# Reading a minibinder's interface with an OB-fold protein

The surface our binder covers is a patch of β-strands, bordered by proline-rich loops and a helix, on a Zn-ribbon domain-containing OB-fold protein from Alphaproteobacteria. The binder is a helical miniprotein of 64 residues.

Target sequence: MSRRPVPPMTDATRPYWEAARENRLCLPKCDACGELFFPPKNTCPACHSNRITWTNATGEGEILSFSAIHIPPFAGYTDEFPYVLAIVRLTEGPQLMTNIVDCDVDSLRIGDRVQVCFEERANKTRVPQFRPATTKD

Starting binder: GFYRQLFGFPSSLPEEFVAELLEEGKPEEAIRYLRAVLASIPRRHRALRRAIRQLIRAIERAMQ

The target's strands present S65, F66, S67, I69, L85, I87 and M97. Its loop from I71 to P73 offers another surface, and its T13, Y16 and F38 form a further patch. Every structure and outcome here is computed, and none comes from a binding experiment. Each step mutates the parent sequence, meaning the best design so far.

## Step 1: Y33D

Problem: What happens when Y33D puts an aspartate in the binder's third helix?

Solution: Predicted binding is much weaker. Y33 lies against target I71, P72 and P73 and hydrogen-bonds to target Y83 and the I71 backbone. D33 makes no lasting contact, and the binder sits differently. A short, charged side chain probably cannot replace a ring on this nonpolar loop. Y33 stays.

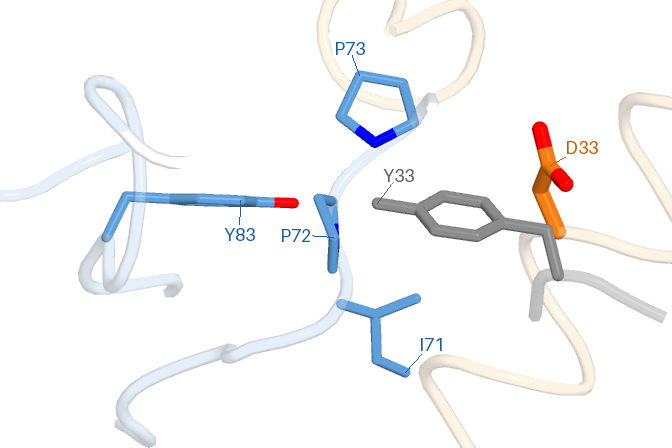
Y33D beside target I71, P72, P73 and Y83, with the old side chain gray, the new one orange and target residues blue. Only one of the repeated predictions is pictured each time, with dashes for its possible hydrogen bonds; the discussion ignores those that don't recur across predictions.

## Step 2: S11Y+E15M+V37F+A51V

Problem: How does the binder fare with S11Y+E15M+V37F+A51V, spread over a loop and three helices?

Solution: It is a far poorer predicted binder. Y11 reaches target P7, P8 and W17 but loses serine's backbone hydrogen bond to target Q129. F37 extends from target I69 to S67 and L85, while M15 and V51 touch target M97. Elsewhere, binder Y33 loses its bond to target Y83. The added bulk may disturb the fit, but no single mutation can be blamed, and none is kept.

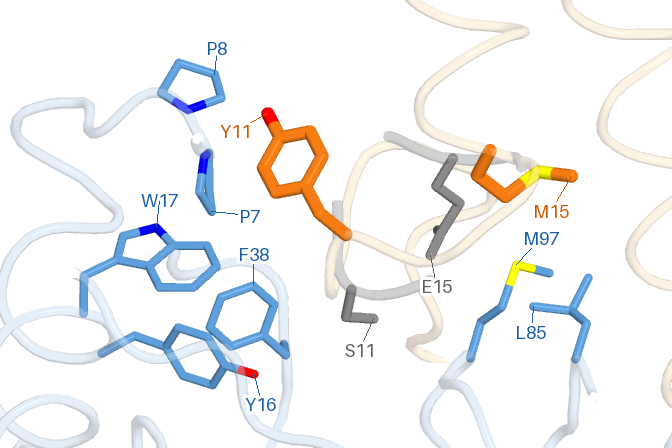
S11Y and E15M with target residues including P7, P8, W17 and M97.

## Step 3: E15L

Problem: Does removing a charge from the second helix with E15L matter?

Solution: Predicted binding is about the same. Leucine rests on target M97 as glutamate does, suggesting that this contact relies on the side chain's carbons more than its charge. The parent sequence keeps E15.

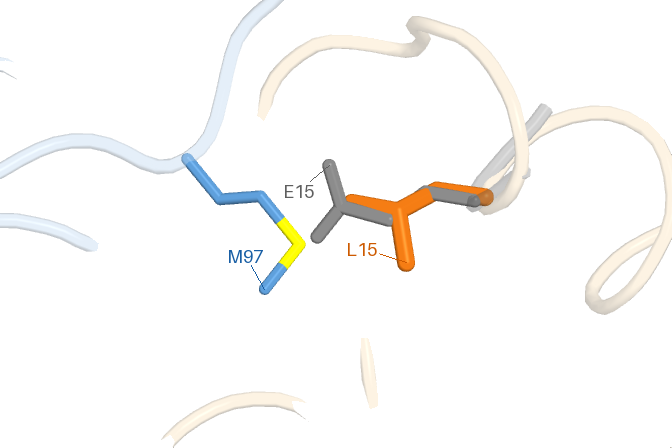
E15L next to target M97.

## Step 4: E15D+F17Y+A47K+L48K

Problem: What follows from E15D+F17Y+A47K+L48K, in the second and fourth helices?

Solution: Predicted binding becomes far weaker, and the set is dropped. The variant cannot be placed reliably, so only the old contacts can guide us. L48 nestles among target F66, S67, L85, A86 and I87, and F17 meets target P5, P73 and Y77. E15 touches target M97, while A47 only grazes the surface. Burying a lysine at 48 is a plausible cost, though it is not tested alone.

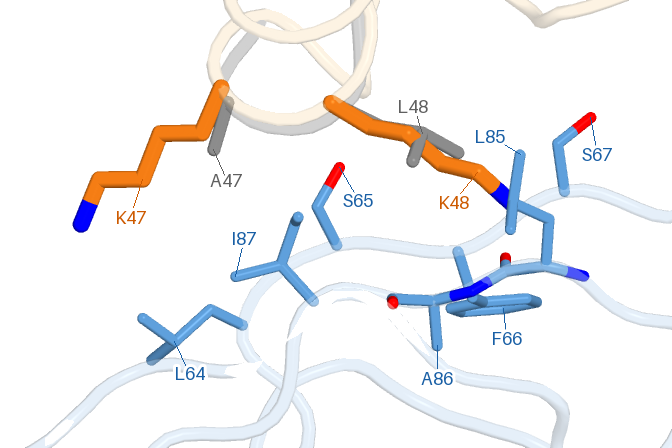
L48K and A47K laid onto the parent's pose, near target S65, F66, L85 and I87.

## Step 5: I41A

Problem: What does I41A do in the loop after the third helix?

Solution: It gives a poorer predicted binder. Isoleucine covers target S67 and I69, whereas alanine hardly reaches S67. Binder Y33 also loses target P72, and binder L48 loses target A86. A methyl group seems too small for this space, so I41 remains.

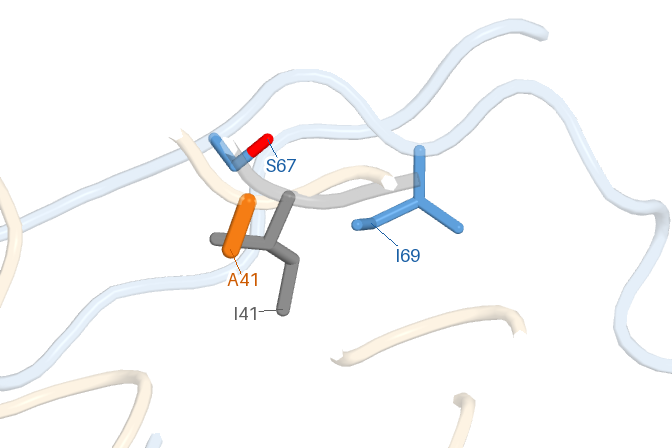
I41A beside target S67 and I69.

## Step 6: H45E

Problem: In the same loop, what is the effect of H45E?

Solution: Predicted binding is stronger. Like histidine, glutamate touches target F66 and hydrogen-bonds to its backbone. It gives up target I110 but adds a hydrogen bond to target S65. A carboxylate is a good acceptor, which probably suits this polar spot. H45E enters the parent sequence.

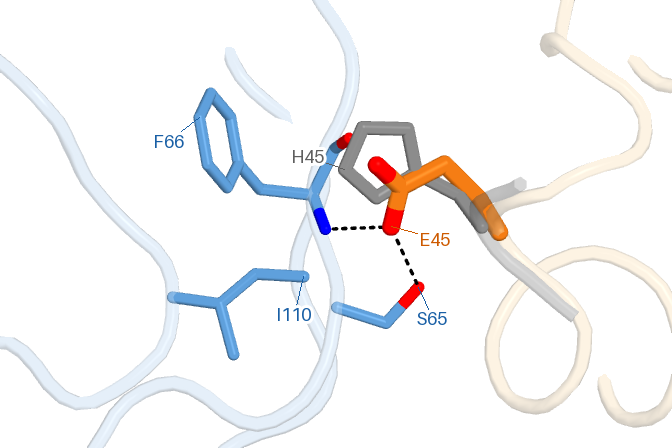
H45E with target S65, F66 and I110.

## Step 7: I41H

Problem: How does the new parent sequence respond to I41H?

Solution: The result is a much poorer predicted binder, and it is discarded. With no trustworthy placement, there are no new contacts to read. A flat, polar ring may fit badly where the branched isoleucine meets target S67 and I69.

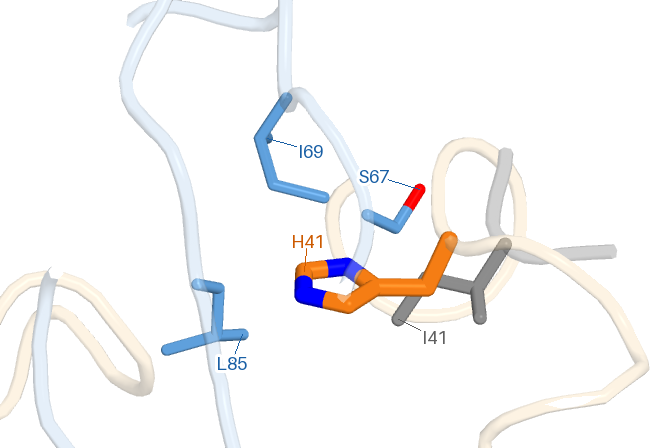
I41H laid onto the parent's pose, near target S67, I69 and L85.

## Step 8: E15M

Problem: What does E15M do on its own?

Solution: It leaves predicted binding essentially unchanged. Methionine keeps the contact with target M97, as leucine does. Binder F9 loses target T13 and P40, and binder S11 loses a bond to the target M97 backbone, at no evident cost. E15 stays.

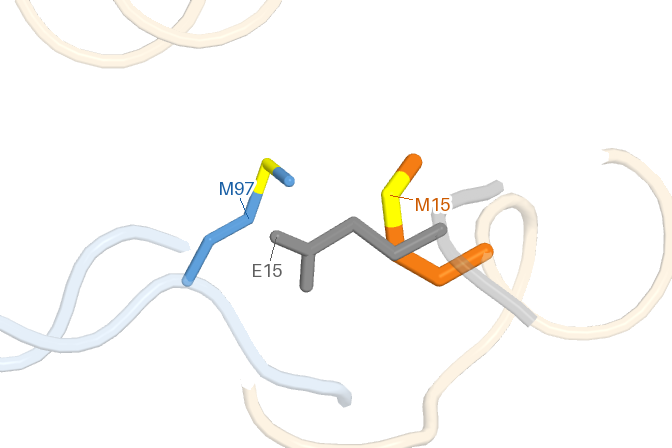
E15M next to target M97.

## Step 9: F9A

Problem: What happens when F9A removes a ring from the binder's first loop?

Solution: The variant is a better predicted binder. F9 contacts target T13, Y16, F38, P39, P40 and W54; alanine keeps Y16, F38 and P40 and adds W17. Binder R4 now hydrogen-bonds to the target M9 backbone, binder S11 bonds to target Y16, and binder A19 meets target P8. The smaller residue may let its neighbours settle closer. F9A is carried forward.

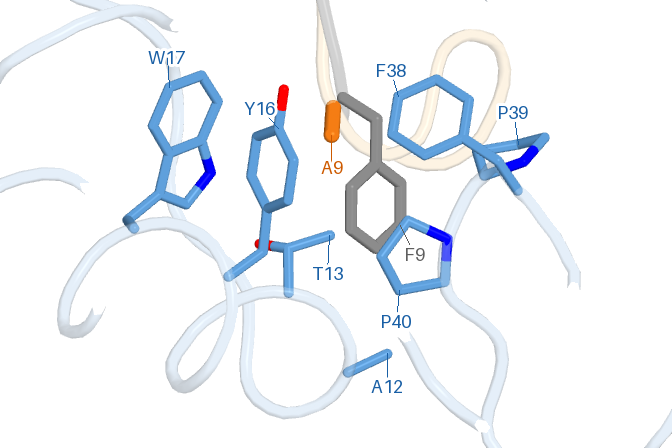
F9A among target residues including T13, Y16, W17, F38 and P40.

## Step 10: S40W

Problem: What comes of S40W, at the end of the third helix?

Solution: Predicted binding is weaker, so S40 remains. Tryptophan keeps serine's contact with target I71 and adds target H70. However, the bond from binder S11 to target Y16 disappears, as does the contact of binder A19 with target P8. Despite new contacts at target M97, the large ring may shift the binder unfavorably.

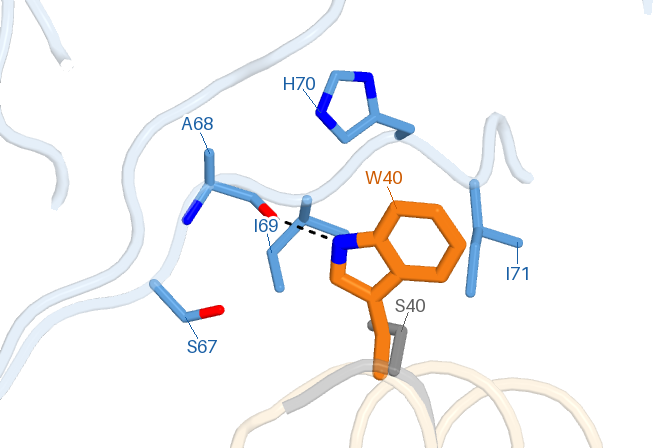
S40W beside the target stretch from S67 to I71.

## Step 11: S11N+L13Y+E16Q+V37I

Problem: How does S11N+L13Y+E16Q+V37I play out, across the first loop and the middle helices?

Solution: Together they make predicted binding stronger. N11 keeps serine's hydrogen bonds and adds others to target T98 and the P128 backbone. Y13 retains leucine's contacts and bonds to target E119. Q16 replaces a salt bridge to target R121 with a hydrogen bond, and I37 reaches target I71 as well as I69. Both polar pairing and extra packing may contribute, but their shares are unknown. All four join the parent sequence.

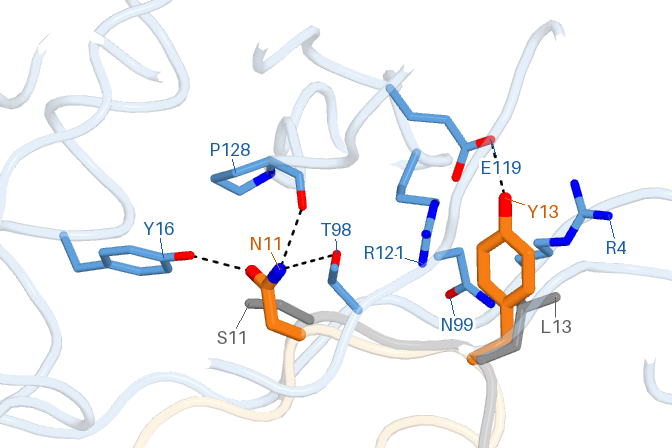
S11N and L13Y with target residues including Y16, T98, E119 and P128.

## Step 12: Y13P

Problem: What does Y13P do at the start of the second helix?

Solution: Predicted binding holds steady. Proline still touches target R4, Y83 and N99, although the hydrogen bonds to target N99 and E119 are gone. Those bonds appear dispensable, and proline is often comfortable at the start of a helix. Y13 is retained.

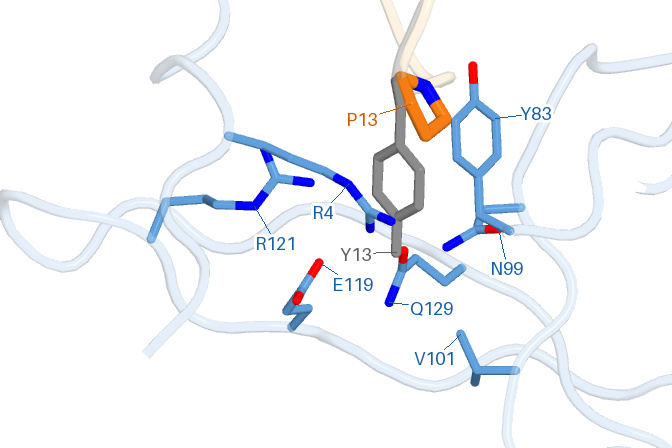
Y13P with target residues including R4, Y83, N99 and E119.

## Step 13: E15N

Problem: Further along that helix, how does E15N fare?

Solution: This is a poorer predicted binder, and E15 stays. Asparagine only brushes target M97, while binder R4 and N11 lose hydrogen bonds to target M9 and T98, respectively. Glutamate, leucine and methionine all serve here, so asparagine probably offers too little nonpolar surface.

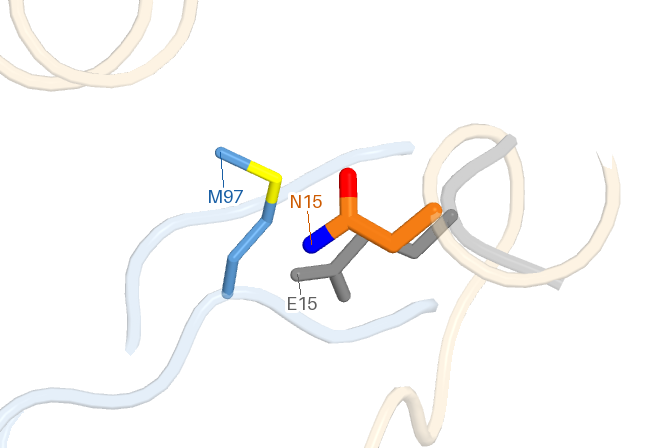
E15N next to target M97.

## Step 14: N11M

Problem: What if N11M makes this loop position nonpolar?

Solution: Little changes in predicted binding. The side-chain hydrogen bonds vanish, but methionine lies against target Y16, F38, L96, T98 and P128 and keeps the backbone bond to target Q129. Packing apparently compensates. The parent sequence keeps N11.

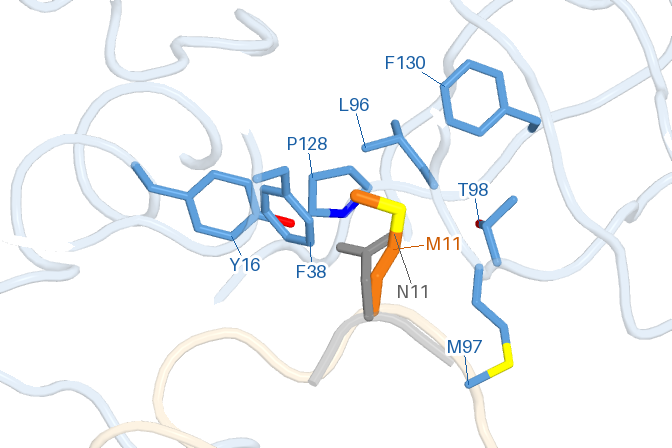
N11M among target residues including Y16, F38, L96, T98 and P128.

## Step 15: A36M

Problem: What does lengthening a third-helix side chain with A36M do?

Solution: The variant is a comparable predicted binder. Methionine, like alanine, touches only target I71, so its extra length finds no new partner. A36 remains.

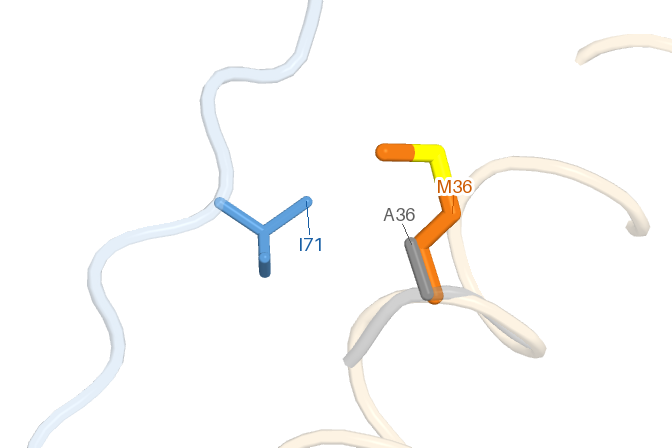
A36M next to target I71.

## Step 16: N11T

Problem: How does the first loop respond to N11T?

Solution: Predicted binding is much as before. Threonine hydrogen-bonds to target Y16, keeps the backbone bonds to target T98 and Q129, and touches target P128. Asparagine's additional bonds seem unnecessary, but with no gain, N11 stays.

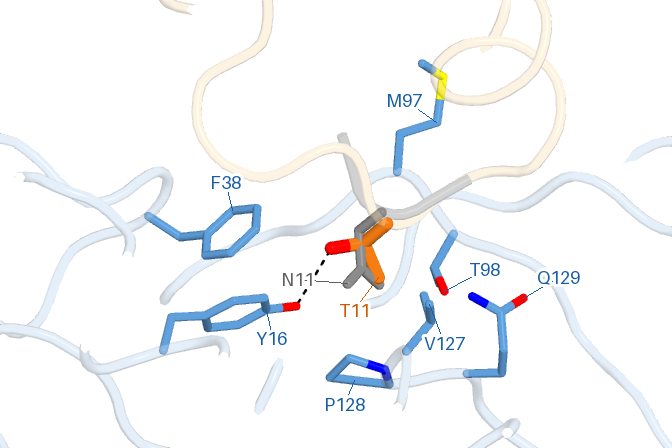
N11T with target residues including Y16, T98, P128 and Q129.

## What this target wants

The best design comes from step 11 and carries F9A+S11N+L13Y+E16Q+V37I+H45E. It is a far better predicted binder than the start, with a confidently modelled interface.

Final binder: GFYRQLFGAPNSYPEQFVAELLEEGKPEEAIRYLRAILASIPRRERALRRAIRQLIRAIERAMQ

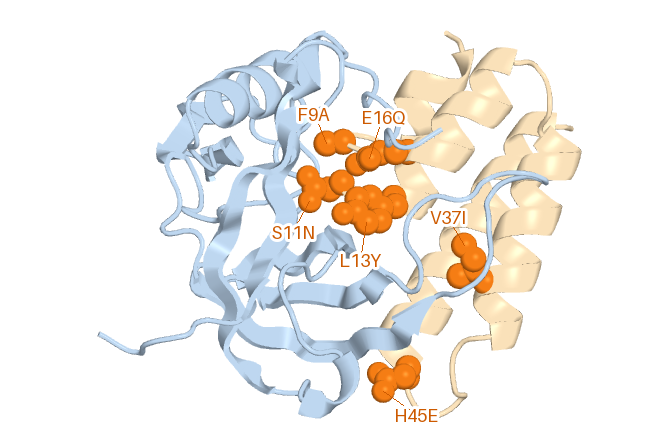
The final complex, with the target pale blue, the binder pale orange and side chains that differ from the start as orange spheres.

The predictions favor a binder with tyrosine at 33 against the target's I71 loop and isoleucine at 41 over target S67 and I69. Binder L48 and F17 also supply nonpolar packing, though neither is tested alone. Glutamate is preferred to histidine at 45, beside target S65, and alanine to phenylalanine at 9.

Binder position 15 appears to need enough carbon to cover target M97, as glutamate, leucine and methionine provide. Other positions are permissive: 11 accepts asparagine, threonine or methionine, each preserving the backbone bond to target Q129; 13 accepts tyrosine or proline; and 36 accepts alanine or methionine.

The predictions disfavor aspartate at 33, alanine or histidine at 41, tryptophan at 40 and asparagine at 15. Lysine at 48 and aromatic rings at 11 and 37 deserve caution, although the evidence against them comes only from combined mutations.